# Nanobody recognition of a Brassicaceae PRC-barrel domain-containing protein

The target is a PRC-barrel domain-containing protein from Brassicaceae, possibly a single domain of it.

Target sequence: MASKSSSVPHASDHKFQKSTEDRMAILVNRVGEVTGLVHTSSLYWNSIKFFAKDEVSRGIFYALPDKYKLKYLERTIEGYNELDDDDDY

The site lies in its C-terminal half, where helices bearing hydrophobic and basic side chains lead into a loop and an acidic tail. The binder is a nanobody (VHH) with three binding loops, CDR1 to CDR3.

Starting design: QLQLVESGGGLVQPGGSLRLSCEASGFTYSDDPYYWYRQAPGKQRELVAFIFLEDLKLYADSVKGRFTISRDNAKNTVYLQMNSLRPEDTAIYYCAKKERRRLTAVIYWGKGTPVTVSS

This is the structural model for those sequences.
Amino acid sequence: MASKSSSVPHASDHKFQKSTEDRMAILVNRVGEVTGLVHTSSLYWNSIKFFAKDEVSRGIFYALPDKYKLKYLERTIEGYNELDDDDDY
Amino acid sequence: QLQLVESGGGLVQPGGSLRLSCEASGFTYSDDPYYWYRQAPGKQRELVAFIFLEDLKLYADSVKGRFTISRDNAKNTVYLQMNSLRPEDTAIYYCAKKERRRLTAVIYWGKGTPVTVSS
Repeated sequence: MASKSSSVPHASDHKFQKSTEDRMAILVNRVGEVTGLVHTSSLYWNSIKFFAKDEVSRGIFYALPDKYKLKYLERTIEGYNELDDDDDY
Repeated sequence: QLQLVESGGGLVQPGGSLRLSCEASGFTYSDDPYYWYRQAPGKQRELVAFIFLEDLKLYADSVKGRFTISRDNAKNTVYLQMNSLRPEDTAIYYCAKKERRRLTAVIYWGKGTPVTVSS
């Protein structure tokens, strides 16, 4: 039963908000649609991980034409090492 | 080590033009993505323009039609041509490149070049 204490319909605790889960579902779906990307690859999982944390790069990924998406992942993500080696090349 | 150096900022009247340069030193690939950001006083840093590959360019809605990003790979330099400047374009402009091999984004930033648009 929703609270009726005022004319404001929204309580401070808004249970409907699933925006984080919705945004992650969209991200996973969009990365999964990239032509040529193998879903068991480190590139696939690292792309999801990276875009979850970086809104700007995620927005660019969404805006890119599909034919460029794999190349973008390769140039931005590929070769990631969880040890985070700092190569000088 | 990759370094980015911006230049070309300054004071300009509304309606004027400026061309910013971002010279990269160190190893880069010719088709790496590059970014121009700006940060106005009291605001968050925002993406202005993006270039990837030879001719793939994206712009913030607030600058479409007025700003053009371009690249000269022989000079290892990225440009931002800014036309029809407005007072709201006043900001420090930064060139950036994200580290290609990291999940935690480490962004290489230039020192920034200030642009002031004032009558």

Residues are numbered sequentially along each chain, not by an antibody scheme. All structures and binding outcomes here come from computation, not measurement.

## The binding loops and the target's helices

The starting design, the current lead at the outset, has no reliably modelled position on the target. The first variant, D31S/F50Y/R100G, therefore changes residues whose partners are unknown, one in each loop. Owing to these mutations, the predicted complex weakens. Its geometry remains uncertain, so no contact explains the loss.

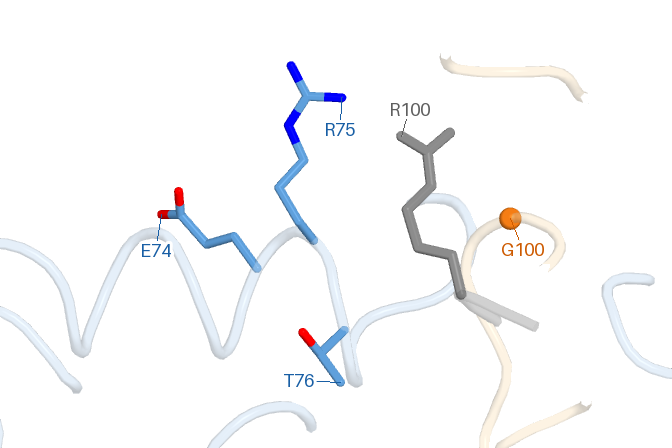
Binder mutation R100G is shown with the old side chain in gray, the new in orange, and target E74, R75 and T76 in blue. In every panel, a dashed line is a polar contact in that particular model; the description keeps to bonds found in a majority of the models.

F27V/Y108K replaces aromatic residues in CDR1 and CDR3, again without known partners. This variant keeps about the same predicted affinity and is not adopted. Neither new side chain touches the target consistently.

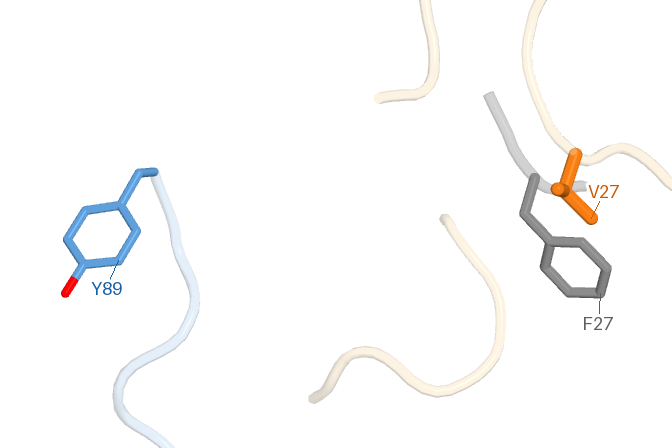
F27V is shown with target Y89.

F52L/R101L/L103R removes a CDR2 ring and swaps an arginine and a leucine in CDR3. Against the current lead, predicted binding is about equivalent. The binder still cannot be placed reliably, and the starting design stays.

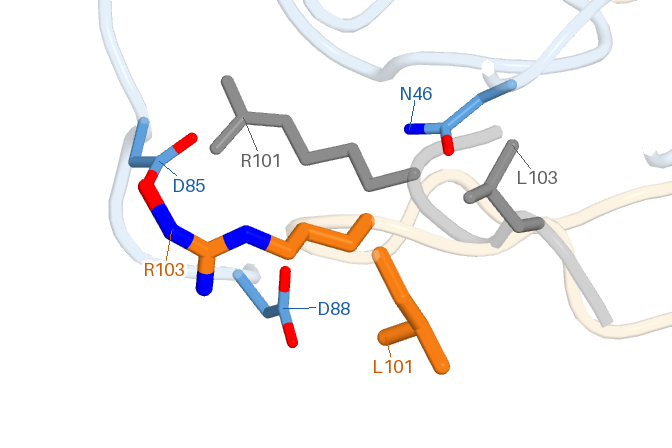
L103R and R101L are shown with target N46, D85 and D88, the old binder superposed on the new pose.

D31E/L53F/L56V lengthens a CDR1 acid and replaces two CDR2 leucines, none with established contacts. With these mutations, the modelled association seems to improve, and the variant becomes the current lead. A defined interface appears: binder F53 rests against target Y68 and K71, binder V56 meets target Y68, and binder E31 grazes target R75. A ring and a compact branched side chain plausibly suit the tyrosine face and the lysine's hydrocarbon stem, although no mutation is tested alone.

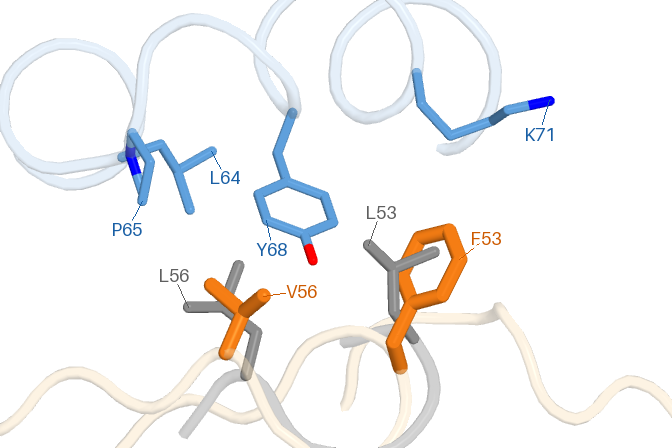
L56V and L53F are shown with target L64, P65, Y68 and K71.

## The aromatic patch and its margins

P33L/F52L changes a CDR1 proline that contacts target T76 and a CDR2 phenylalanine nestled among target Y68, K71, Y72 and R75. Owing to this pair, the computed complex weakens, and the lead stands. The binder loses its defined placement, perhaps because leucine supplies neither proline's rigidity nor phenylalanine's broad face.

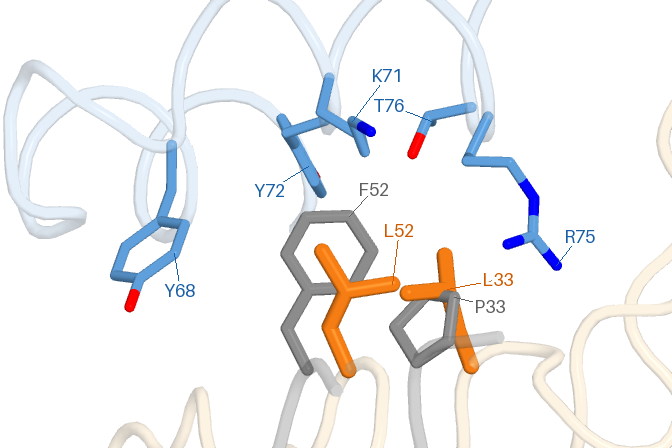
F52L and P33L are shown with target Y68, K71, Y72, R75 and T76.

E99Q/R101V removes two CDR3 charges: E99 has no lasting target contact, and R101 only brushes target I77. The variant is predicted to keep its affinity and is set aside. Neither replacement engages the target, and the binder shifts, separating its R100 from the like charge of target R75. Both mutated side chains appear dispensable here.

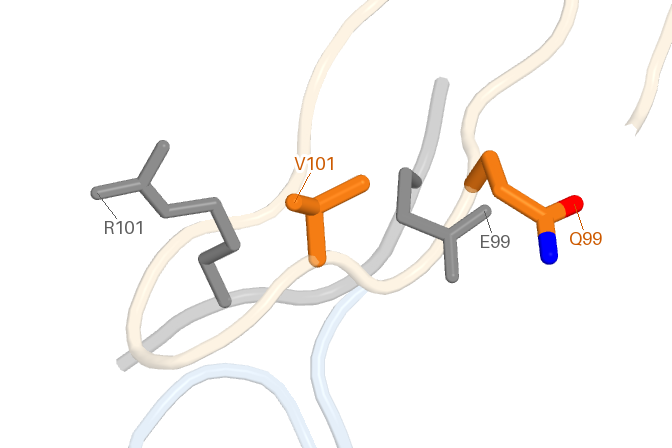
R101V and E99Q are shown with the old binder superposed on the new pose.

F52Y/F53N alters both CDR2 rings that lie against target Y68 and K71, the first also reaching Y72 and R75. Compared with the current lead, predicted binding is far weaker, with no dependable arrangement. Burying a new hydroxyl may be costly, or the small amide may cover too little of the patch.

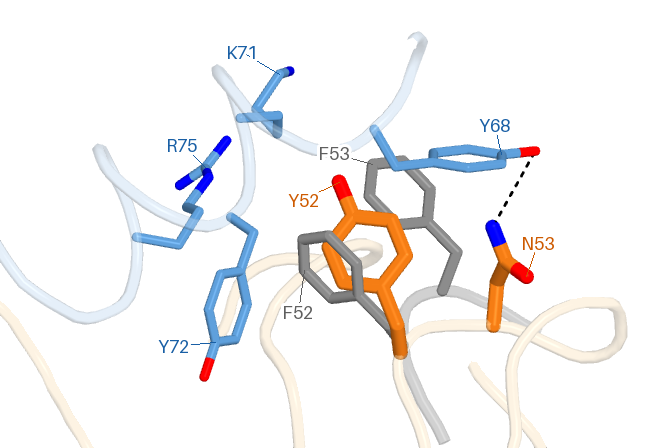
F52Y and F53N are shown with target Y68, K71, Y72 and R75.

F50I/R101F changes binder F50, which sits against target I60 and Y72, and R101, at the edge of target I77. With this pair, the modelled association seems to deteriorate sharply, leaving no reliable pose. Because position 101 has already tolerated valine, the lost ring at 50 is the likelier cause, though added bulk at 101 could contribute.

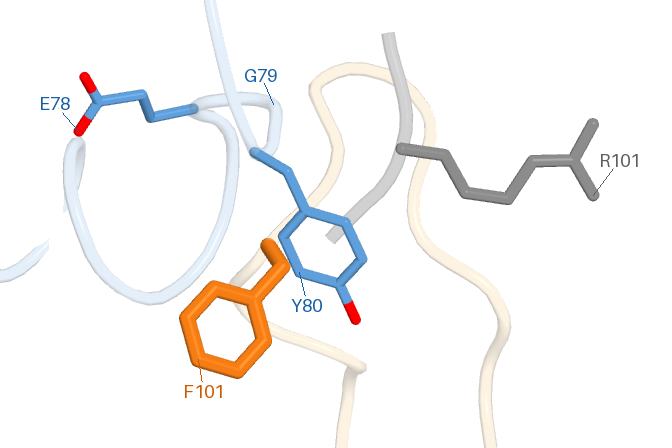
R101F is shown with target E78, G79 and Y80, the variant superposed on the earlier design's pose.

## Around target F50 and D54

E31D/K98R preserves both charges. Binder E31 grazes target R75, while binder K98 forms a salt bridge with target D54 and a hydrogen bond with target S57. After these mutations, the predicted complex stays about as stable as before, and the lead is unchanged. Binder D31 now lies against target R75 in a salt bridge, while R98 trades the lysine's polar partners for target F50 and T76. One ion pair gained may offset another lost.

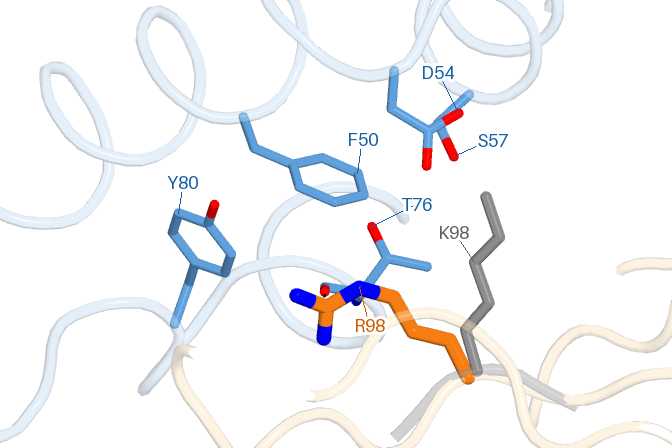
K98R is shown with target F50, D54, S57, T76 and Y80.

Y35A/A105V truncates a CDR1 tyrosine resting on target I60 and enlarges a CDR3 alanine touching target F50. The variant loses much of its predicted affinity and cannot be placed with confidence. Removing the ring may leave a hydrophobic gap, valine may crowd a tight space, or both.

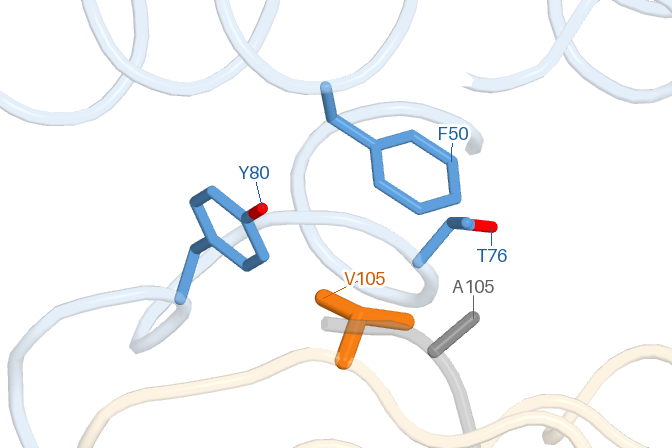
A105V is shown with target F50, T76 and Y80.

K98R/A105S revisits the lysine paired with target D54 and S57 and the alanine beside target F50. Against the current lead, predicted binding is stronger, and both mutations are carried forward. Binder R98 leans on target F50 while keeping the D54 salt bridge, and binder S105 hydrogen-bonds to the backbone of target T76. Binder R100 and L103 also gain packing against target I77 and L83, respectively. The small hydroxyl may anchor CDR3, though its effect cannot be separated from the arginine's.

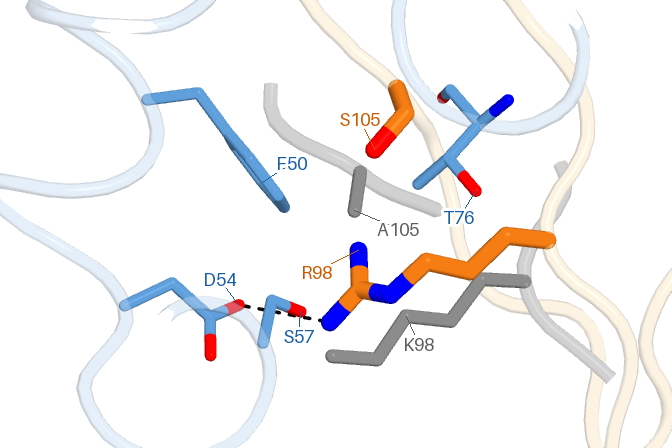
K98R and A105S are shown with target F50, D54, S57 and T76.

## From target Y68 to the acidic tail

V56S/R102K changes the binder valine on target Y68 and an arginine that skims target G79 and Y80. With this pair, the modelled association seems to hold, and the lead is retained. Serine still contacts Y68, and lysine only brushes the loop and tail. Elsewhere, gains such as a salt bridge from binder E31 to target K71 may balance lost CDR3 packing on target T76 and L83.

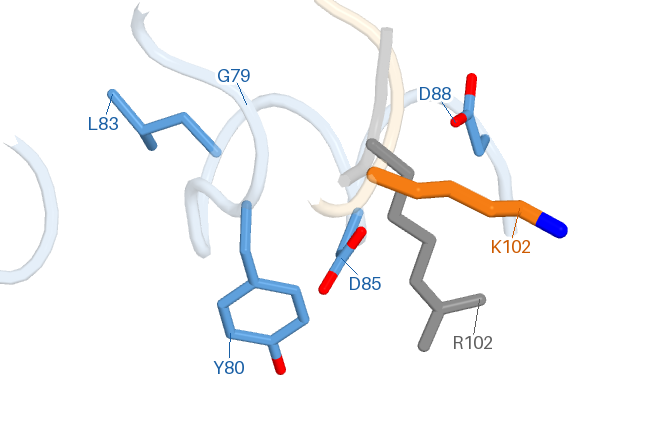
R102K is shown with target G79, Y80, L83, D85 and D88.

V56L/R98K restores two starting residues, replacing the valine on target Y68 and the arginine spanning target F50 and D54. Owing to these reversions, the predicted complex weakens greatly and loses its defined geometry. Lysine 98 served in an earlier lead, so leucine may be too bulky at 56, where valine and serine both fit. Alternatively, lysine may pair poorly with binder S105.

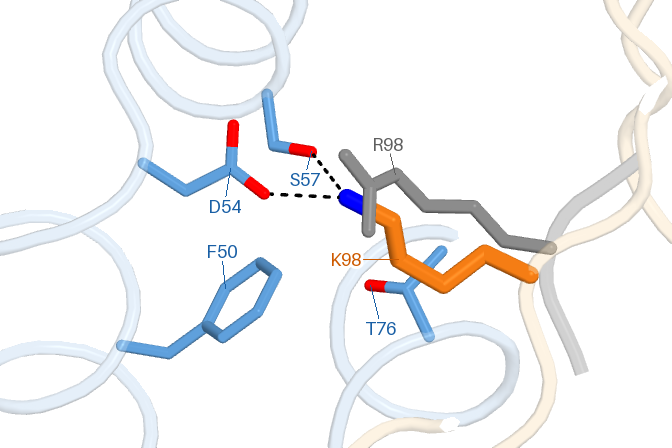
R98K is shown with target F50, D54, S57 and T76.

L103R/I107Q makes two CDR3 residues polar: L103 contacts target L83, whereas I107 has no consistent target partner. The variant gains predicted affinity and becomes the current lead. Binder R103 lies against target Y80, while Q107 still lacks a partner. Arginine plausibly suits an aromatic ring near an acidic tail, but an indirect contribution from glutamine cannot be excluded.

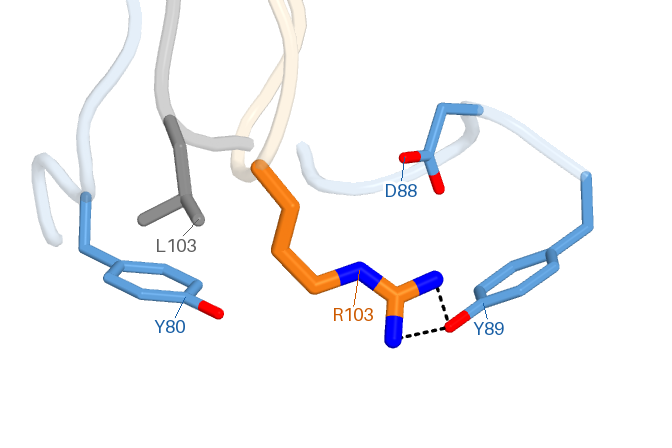
L103R is shown with target Y80, D88 and Y89, the old binder superposed on the new pose.

## Target R75 and the adjoining loop

Y29W/F52Q enlarges a CDR1 ring on target R75 and replaces the CDR2 ring against target K71, Y72 and R75. Relative to the current lead, predicted binding is far weaker. Both new residues make only glancing contact, and binder R98 leaves target F50. Gains that include a salt bridge from binder E31 to target K71 do not compensate. Lost aromatic packing is the likely reason, at either position or both.

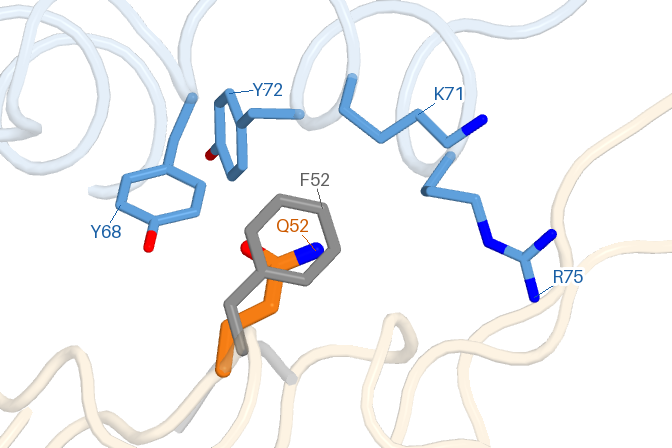
F52Q is shown with target Y68, K71, Y72 and R75.

R101Y/T104I changes two lightly engaged CDR3 residues. R101 now skims target E78, G79, D87, D88 and Y89, and T104 grazes target E78. With these mutations, the modelled association seems to deteriorate, and the lead stands. Neither replacement holds a contact, although binder E31 pairs with target K71 and binder R100 hydrogen-bonds to the backbone of target E78. Arginine 101, dispensable earlier, may offer useful attraction now that it lies near the acidic tail.

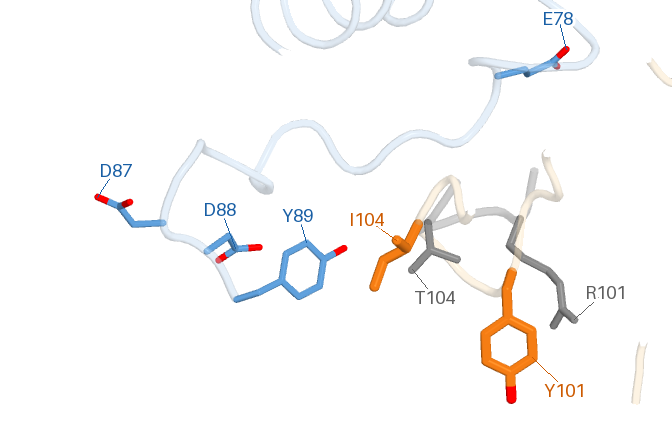
R101Y and T104I are shown with target E78, D87, D88 and Y89.

## The assembled interface

The best design carries D31E/L53F/L56V/K98R/L103R/A105S/I107Q. It is predicted to bind far better than the start, with moderate confidence in the modelled interface.

Final design: QLQLVESGGGLVQPGGSLRLSCEASGFTYSEDPYYWYRQAPGKQRELVAFIFFEDVKLYADSVKGRFTISRDNAKNTVYLQMNSLRPEDTAIYYCAKRERRRRTSVQYWGKGTPVTVSS

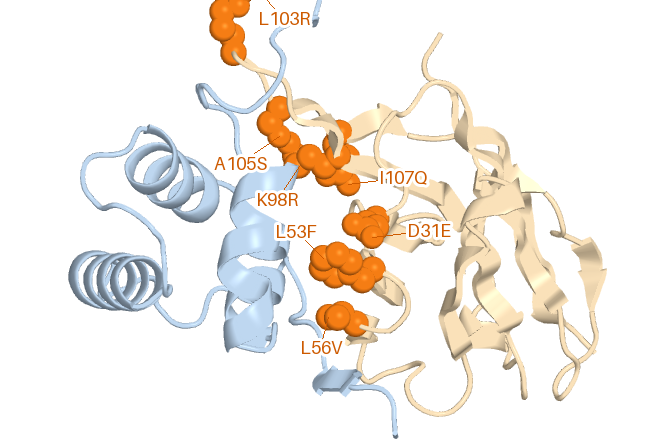
The final complex is shown with the target in pale blue, the binder in pale orange, and side chains that differ from the start as orange spheres.

The predictions favor a largely aromatic surface against the target's helices. Binder Y35, L47, F50 and L58 cover the patch around target I60. Binder P33, F52 and F53 cover the stretch from target Y68 to T76, beside a compact residue at binder position 56. Target R75 is met by binder Y29 and a salt bridge from binder D32.

In CDR3, they favor polar side chains that can also pack: arginine at 98 against target F50, serine at 105 bonding to the target backbone, and arginine at 103 on target Y80. Binder R100 and R102 add hydrogen bonds to the backbone of target E74 and G79.

They disfavor variants that replace the rings at binder positions 35, 50, 52 or 53, enlarge 56, or put hydrophobic residues at 101 and 104 near the acidic tail. Because every variant combines mutations, each of these preferences remains an inference.